The target was the activity-regulated cytoskeleton-associated protein-like protein of Bacillus rossius redtenbacheri, possibly a single domain of it.

Target sequence: MTLPEFTGQAHEDPGKFTWTCRDRLTRFAVPLNEWTERVSERLRGSALDWWGMIGEFEMEWDDFVVRFEGRFDCARARAQCQRTLFCHPQAADEHVEMFIRNKVRLHRRLVPGGHIGAALGVVVELMVPELRLFLQSATGRGLEDFVQLAKEVDHDLRSLRRQRSYPAQR

Starting nanobody, numbered sequentially along the chain: QVQLQESGGGLVQAGGSLRLSCAASGTSLSSFDVGWYRQAPGKERELVAGISRNGNIYYADSVKSRFTISRDNAKNTVYLQMNSLKPEDTAVYYCAAFQFRRTPTIYWGQGTQVTVSS

Here is the predicted structure of the unmutated complex.
């Protein structure tokens, strides 16, 4: 049995984390009074820091979930998620695959049941301009096809820059 | 005591829709986290959608955008609207209500069959 990890980053859905943990713990018949301990062992980053400040040895799952959601899915946390989704463009040195996947996760968190095309529309608007030019018409693809195309375009553009960087010899 | 009864299953063609209901007696579902699970023959039971008592909603990736979970506290019922059904959705669907305080218990319904033909 493997439980997911949670680090407290904006693209991580707190509800998806707790429900996935619930599914796993139920499937493997873990006693309900052990759930908080088992799940707390999977916290990383700012979530681990948070748990270190407020965790209690015998906190029941119900209390854990209320506090966890109060920290990671409150109005302030959701506003941060919105800003990250809509207002943080791709950095010049950010890997295109990670950029796409993080934006799609943010969109899925904010718009449960949303269409992938809407998420990819946001992605295209925030890509570096060179990629946007080639990918703006591709938002109808599935996620994996879009990622593969984006990686290929990015590779080709970087190859072109290397050619232009060499001194002219011929 | 606490009893959950699923309904709304049946046979439907691919692309069709069904609405499952999980009605409770013996308690108010407003104080429970409720999950819809499914189990296909030879497969493990899997969570497909969940709704917390605070209204937080979860969907498995396999059903996201096609299924919608909702709660009607006045009718003491949790629903699963299933659209764009695929043969892979064929399973027995169960609702579960989670009690963590006093005597920790998971209450399961009897299940309702959903069959999606090609």
């Amino acid at each position: 049995m493997t439980l997911p990890e949670f680090t407290g980053q904006a693209h991580e859905d707190p509800g998806k984390f707790t429900w996935t943990c619930r599914d796993r713990l139920t499937r493997f018949a873990v006693p309900l009074n052990e759930w908080t301990e088992r799940v707390s062992e999977r916290l990383r980053g700012s979530a681990l820091d948070w748990w270190g400040m407020i965790g209690e040895f015998e906190m029941e799952w119900d209390d854990f979930v209320v506090r966890f959601e109060g920290r990671f899915d409150c109005a302030r946390a959701r506003a941060q998620c919105q800003r990250t989704l809509f207002c943080h463009p791709q950095a010049a040195d950010e890997h295109v695959e990670m950029f796409i996947r993080n934006k799609v996760r943010l969109h899925r968190r904010l718009v449960p049941g949303g269409h992938i095309g809407a998420a990819l529309g946001v992605v295209v608007e925030l890509m570096v301009p060179e990629l946007r030019l080639f990918l703006q018409s591709a938002t109808g693809r599935g996620l994996e096809d879009f990622v593969q195309l984006a990686k290929e375009v990015d590779h080709d553009l970087r190859s072109l820059r290397r050619q232009r960087s060499y001194p002219a010899q011929r | 005591q606490v009893q959950l009864q699923e309904s709304g299953g049946g046979l439907v063609q691919a692309g069709g829709s069904l609405r499952l209901s999980c009605a409770a007696s013996g308690t108010s579902l407003s104080s429970f986290d409720v999950g819809w699970y499914r189990q296909a023959p030879g497969k493990e039971r899997e969570l497909v959608a969940g709704i917390s008592r605070n209204g937080n909603i979860y969907y498995a990736d396999s059903v996201k955008s096609r299924f919608t979970i909702s709660r009607d506290n006045a009718k003491n019922t949790v629903y699963l609207q299933m659209n764009s059904l695929k043969p892979e959705d064929t399973a027995v669907y169960y609702c579960a209500a989670f009690q963590f305080r006093r005597t920790p218990t998971i209450y399961w319904g009897q299940g309702t069959q959903v069959t999606v033909s090609s």

Binding was never measured; every structure and effect described here was computed.

The first round put asparagine in place of the binder's Tyr58 in CDR2 and threonine in place of Ile106 in CDR3. Together they were predicted to be strongly deleterious. Tyr58 had rested against the target's Lys16 and Trp19, and Ile106 against Thr26 and Leu32. Both replacements offered less nonpolar surface, but the variant could not be placed reliably, leaving the cause open.

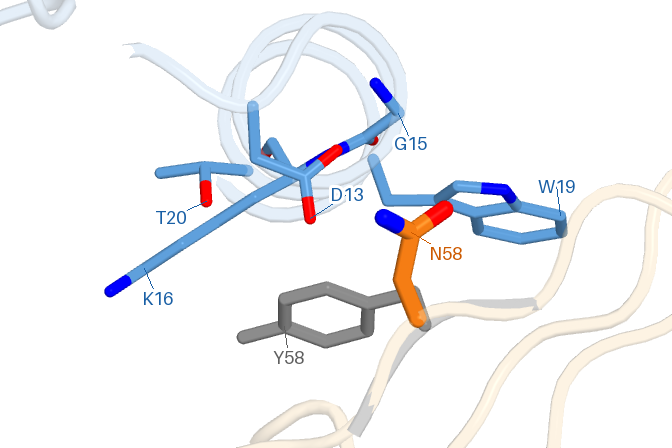
Asparagine in place of Tyr58 near target Lys16 and Trp19, laid onto the earlier pose, with the old side chain gray, the new one orange and target residues blue. In every panel, a dashed line is a polar contact in that particular model; the text follows the consensus of the predictions, so the two can differ.

Leucine in place of Phe98 and serine in place of Arg101, both in CDR3, gave what was expected to be a weaker binder than the start. Phe98 had touched the target's Arg22 and Trp35; in a shifted pose, leucine met Thr26 and Trp35. Serine could not keep the arginine's salt bridges to the target's Glu60, Asp62 and Asp63.

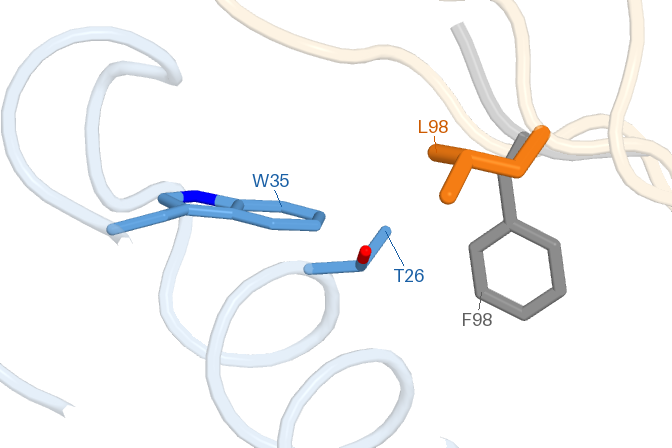
Leucine in place of Phe98 beside target Thr26 and Trp35, with the old binder laid onto the new pose.

The next round tried serine in place of Asp33 in CDR1 and tyrosine in place of Phe100 in CDR3, and a much weaker binder was predicted. Asp33 had formed a salt bridge with the target's Arg22, while Phe100 lay among Leu32, Trp35, Trp61 and Asp62. Losing the charge pair was a plausible cost, though no dependable complex emerged to show it.

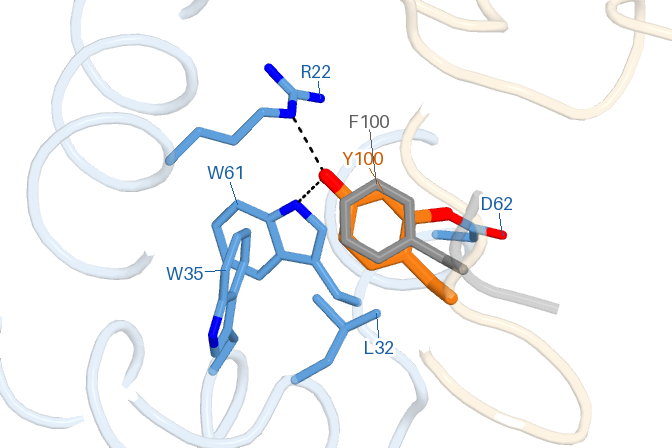
Tyrosine in place of Phe100, with target Arg22, Leu32, Trp35 and Trp61.

Lysine in place of Ser52 in CDR2, with phenylalanine in place of Arg101, was predicted to be highly deleterious. The binder's position became uncertain. Ser52 had only grazed the target's Trp19, so a long, positive side chain may have fitted poorly there, and phenylalanine could not pair with the acidic residues that Arg101 had reached.

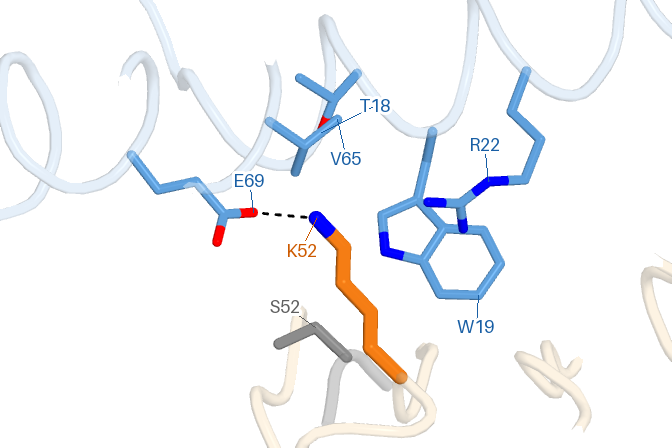
Lysine in place of Ser52, near target Trp19, Arg22 and Glu69.

With tryptophan in place of Phe98 and leucine in place of Ile106, the nanobody was expected to be a stronger binder. The larger ring spread across the target's Trp19, Arg22, Thr26, Leu32 and Trp35 and hydrogen-bonded to Thr26, which phenylalanine cannot do. Leu106 touched the target more lightly than isoleucine had. The contacts pointed toward the tryptophan, although neither mutation was tested alone. Both were carried forward in the best design so far.

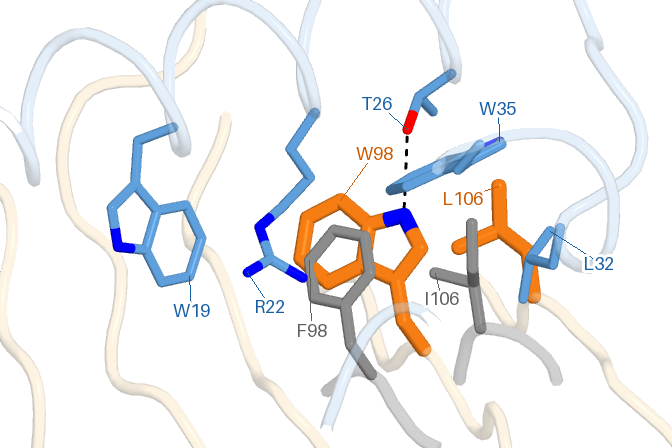
Tryptophan in place of Phe98 and leucine in place of Ile106, against target Trp19, Arg22, Thr26, Leu32 and Trp35.

Methionine in place of Ile51 in CDR2 and tyrosine in place of Leu106 were then predicted to be deleterious. Position 51 stayed at the fringe of the target's Trp19. Tyr106 gained contact, lying against Thr26, Leu32 and Trp35 and hydrogen-bonding to the backbone of Val30, so the contacts did not explain the decline.

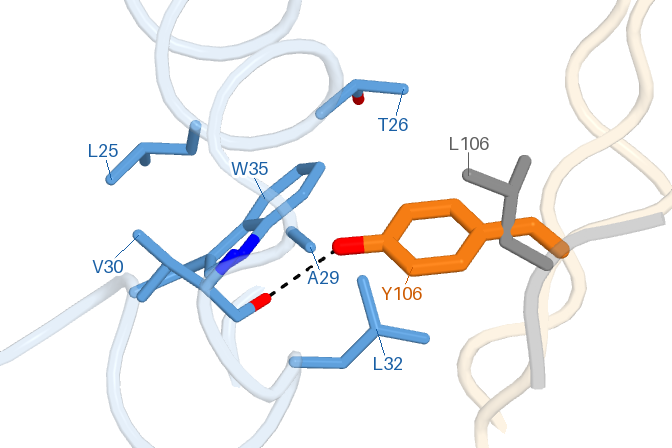
Tyrosine in place of Leu106, among target Thr26, Val30, Leu32 and Trp35.

A variant with leucine in place of Gly50 in CDR2 and alanine in place of Leu106 was expected to be a far weaker binder. It had no well-defined placement. Gly50 had sat just beside the target's Trp19, where a branched side chain may have lacked room, while alanine shortened the binder's reach toward Thr26 and Leu32.

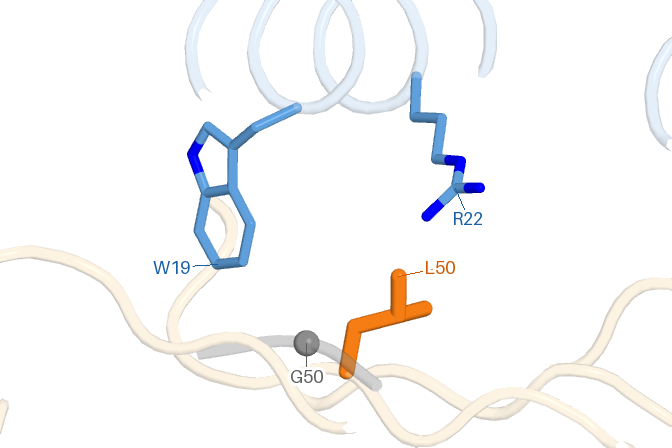
Leucine in place of Gly50, beside target Trp19 and Arg22.

Phenylalanine in place of Trp98, combined with serine in place of Arg101, was predicted to be strongly deleterious. The binder moved, and the smaller ring, though still against the target's Trp19 and Arg22, lost Leu32, Trp35 and the hydrogen bond to Thr26. Ser101 again gave up the salt bridges and merely brushed the target's Leu32.

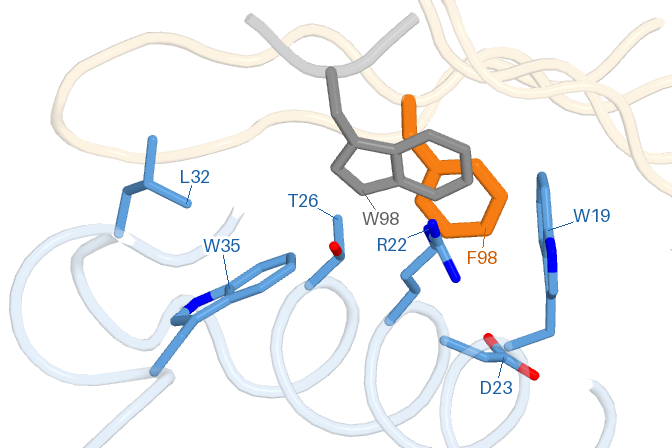
Phenylalanine in place of Trp98, with target Trp19, Arg22, Asp23 and Thr26.

Next came tyrosine in place of Phe100 and threonine in place of Arg101, a pair predicted to be beneficial. Tyr100 kept the ring against the target's Leu32 and Trp35 and added a hydrogen bond to Arg22. Thr101 abandoned the salt bridges, but the binder's Arg102 now made a backbone-to-backbone hydrogen bond with target Leu32, and its Thr103 met Ala29. A better-seated CDR3 may have outweighed the lost charges. This became the best design so far, showing that neither Tyr100 nor the loss of Arg101 was harmful in every setting.

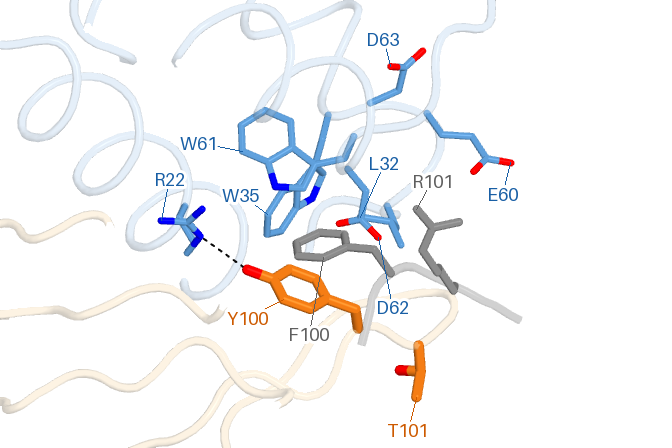
Tyrosine in place of Phe100 and threonine in place of Arg101, with target Arg22, Leu32, Trp35, Glu60, Asp62 and Asp63.

A much weaker binder was expected from serine in place of Arg53 in CDR2 and leucine in place of Trp98. Serine dropped a salt bridge to the target's Asp62. Leucine still touched Arg22 and Thr26 but lost Trp19 and the hydrogen bond to Thr26, as suited a smaller side chain with no donor.

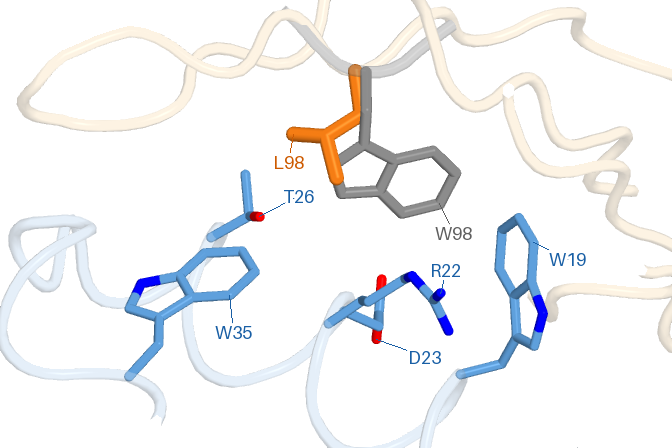
Leucine in place of Trp98, near target Trp19, Arg22 and Thr26.

Glutamine in place of Trp98 and leucine in place of Pro104, also in CDR3, were predicted to be very deleterious. Glutamine preserved the hydrogen bond to the target's Thr26 without covering Trp19 or Arg22, suggesting that the bond alone was not enough. Leu104 kept target Trp35 but let go of Leu32, and the binder's Arg102 lost its backbone bond, perhaps because proline had held the loop in shape.

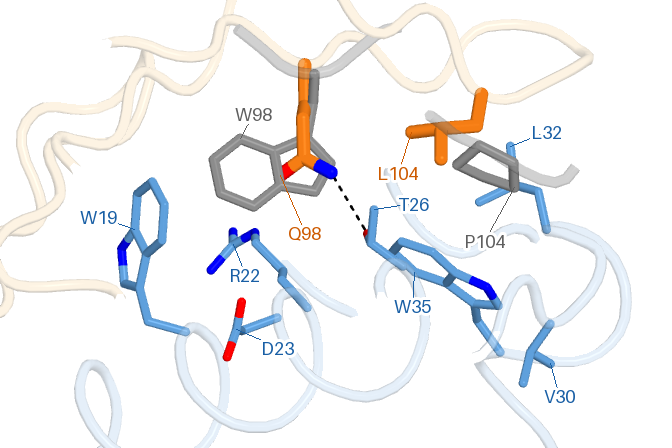
Glutamine in place of Trp98 and leucine in place of Pro104, with target Trp19, Arg22, Thr26, Leu32 and Trp35.

Putting glutamate in place of Tyr100 and valine in place of Pro104 was expected to yield a weaker binder. Glutamate formed a salt bridge with the target's Arg22, and both new residues touched Leu32 and Trp35. However, a charge beside those nonpolar groups may have been costly, and the binder's Trp98 lost its hydrogen bond to target Thr26.

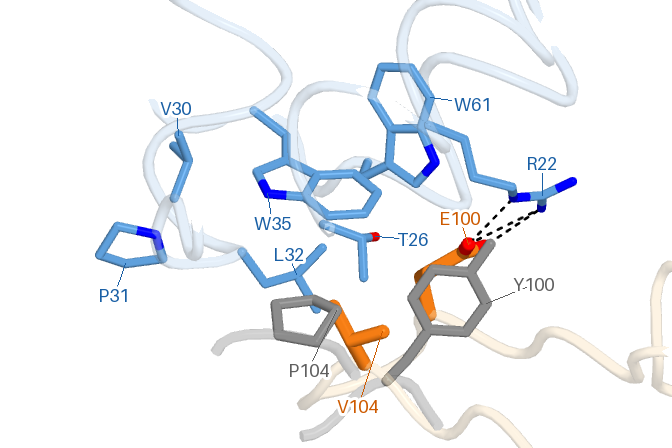
Glutamate in place of Tyr100 and valine in place of Pro104, beside target Arg22, Leu32, Trp35 and Trp61.

Asparagine in place of Arg53 and glycine in place of Tyr58 produced what was expected to be a stronger binder. Both removed contacts: the salt bridge to the target's Asp62 disappeared, and glycine only skimmed Gly15, Lys16 and Trp19. Meanwhile the binder's Asn56 gained a backbone hydrogen bond to target Trp19, its Asp33 settled against that same ring, and its Asp61 against Lys16. Removing bulk may have let this face sit closer to the target helix. Both mutations joined the best design so far.

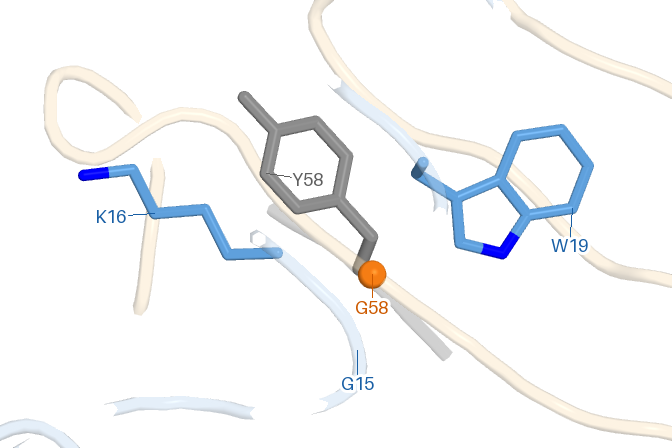
Glycine in place of Tyr58, facing target Gly15, Lys16 and Trp19.

Isoleucine in place of Ser52 with glutamate in place of Trp98 was predicted to be severely deleterious. No credible arrangement was found. Glutamate removed the ring that had covered the target's Trp19 and Arg22, and isoleucine added bulk right beside those same residues.

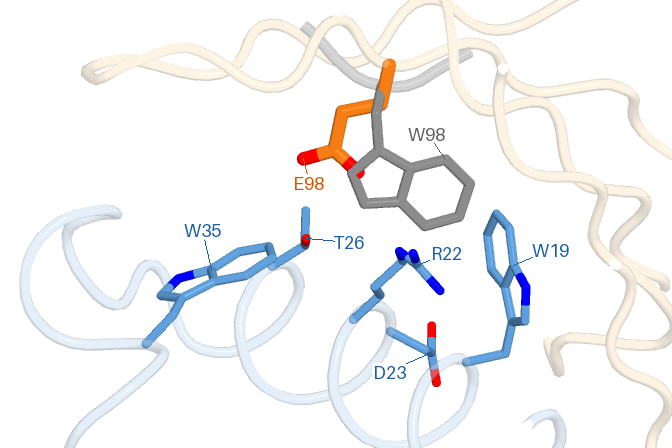
Glutamate in place of Trp98, laid onto the earlier pose near target Trp19, Arg22, Asp23 and Thr26.

The following round used isoleucine in place of Val34 in CDR1 and methionine in place of Leu106, and was predicted to be neutral. Ile34 remained marginal to the target's Trp19, and methionine lay against Thr26 as leucine had. These conservative swaps preserved the contacts and were not kept.

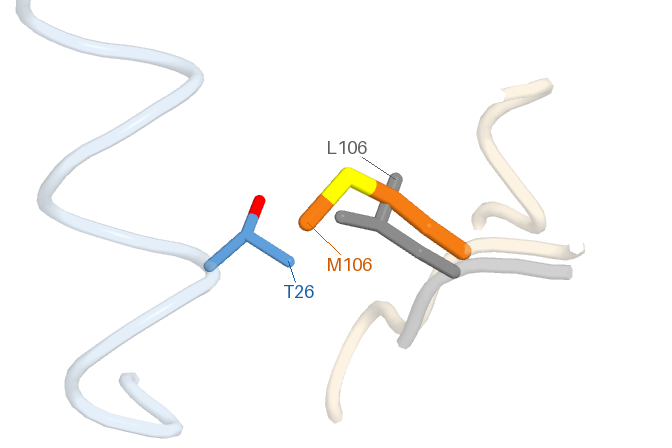
Methionine in place of Leu106, against target Thr26.

With threonine in place of Gly58 and tryptophan in place of Pro104, a far weaker binder was expected. The complex could not be modelled with confidence. Threonine may have crowded the close approach to the target's Lys16 and Trp19, and tryptophan may have been too large for proline's spot on Leu32 and Trp35.

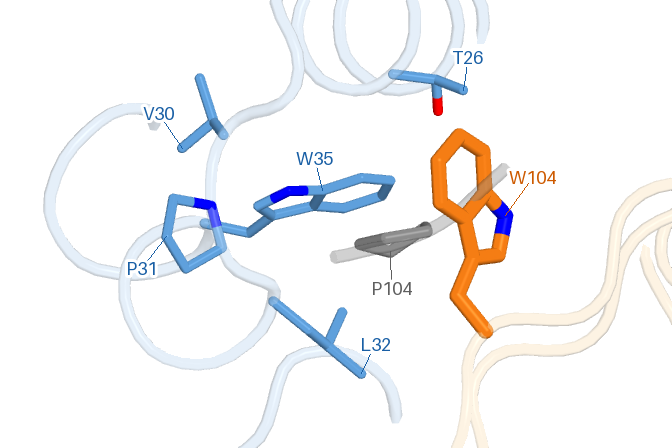
Tryptophan in place of Pro104, laid onto the earlier pose near target Leu32 and Trp35.

Arginine in place of Gly58 and isoleucine in place of Leu106 were predicted to be strongly deleterious, again leaving the binder's placement uncertain. Arginine would have brought bulk and positive charge toward the target's Lys16. Isoleucine, next to target Thr26, only restored the starting residue, making arginine the likelier cause, though this was not isolated.

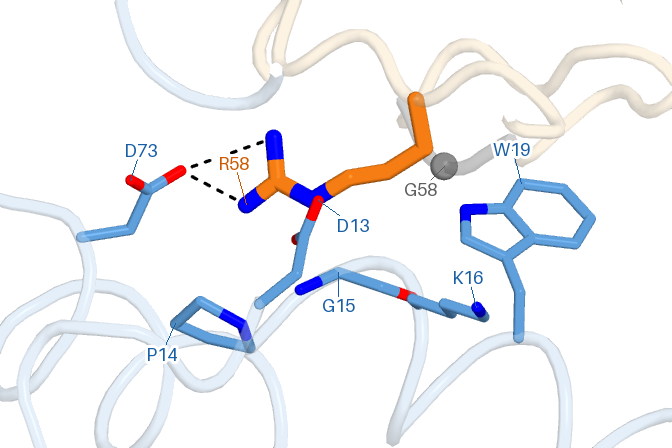
Arginine in place of Gly58, near target Asp13, Gly15, Lys16 and Trp19.

Phenylalanine in place of Ile57 in CDR2, together with asparagine in place of Tyr100, was expected to make a much weaker binder. No trustworthy pose resulted. Ile57 had lain only lightly against the target's Gly15 and Trp19, whereas Tyr100 had covered Leu32 and Trp35, a nonpolar patch that a small amide would probably suit poorly.

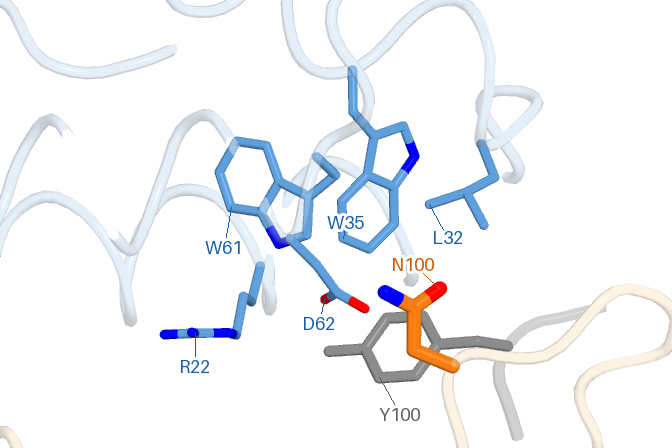
Asparagine in place of Tyr100, laid onto the earlier pose near target Arg22, Leu32 and Trp35.

The best design overall carried Asn53, Gly58, Trp98, Tyr100, Thr101 and Leu106. It had a confidently modelled interface and was expected to be a far stronger binder than the start.

Its sequence: QVQLQESGGGLVQAGGSLRLSCAASGTSLSSFDVGWYRQAPGKERELVAGISNNGNIGYADSVKSRFTISRDNAKNTVYLQMNSLKPEDTAVYYCAAWQYTRTPTLYWGQGTQVTVSS

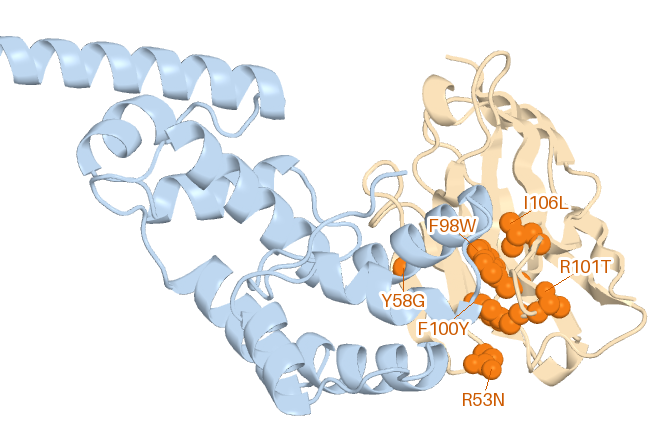
The whole final complex, with the target pale blue, the binder pale orange and the side chains that differ from the start as orange spheres.

For this target, the predictions favored covering the helical face bearing Trp19, Arg22 and Thr26, along with the neighboring Leu32 and Trp35. On the binder, that meant tryptophan at 98, offering both a broad ring and a hydrogen bond, an aromatic ring at 100, proline at 104, and a medium nonpolar side chain such as leucine or methionine at 106. In CDR2 they favored little bulk at 50, 52 and 58, near the target's Trp19.

Polar contacts surrounded this core. The binder's Asp33, Asp61 and Lys64 paired with the target's Arg22, Lys16 and Asp13, respectively, while its Tyr37 and Asn56 hydrogen-bonded to target Asp23 and Glu69. The salt bridges from binder positions 53 and 101 to the acidic patch around target Asp62 appeared dispensable.

The predictions disfavored variants that shrank Trp98, put a non-aromatic polar residue at 100, replaced Pro104 or enlarged the small CDR2 residues. Because mutations always came in pairs, each of these preferences remained an inference.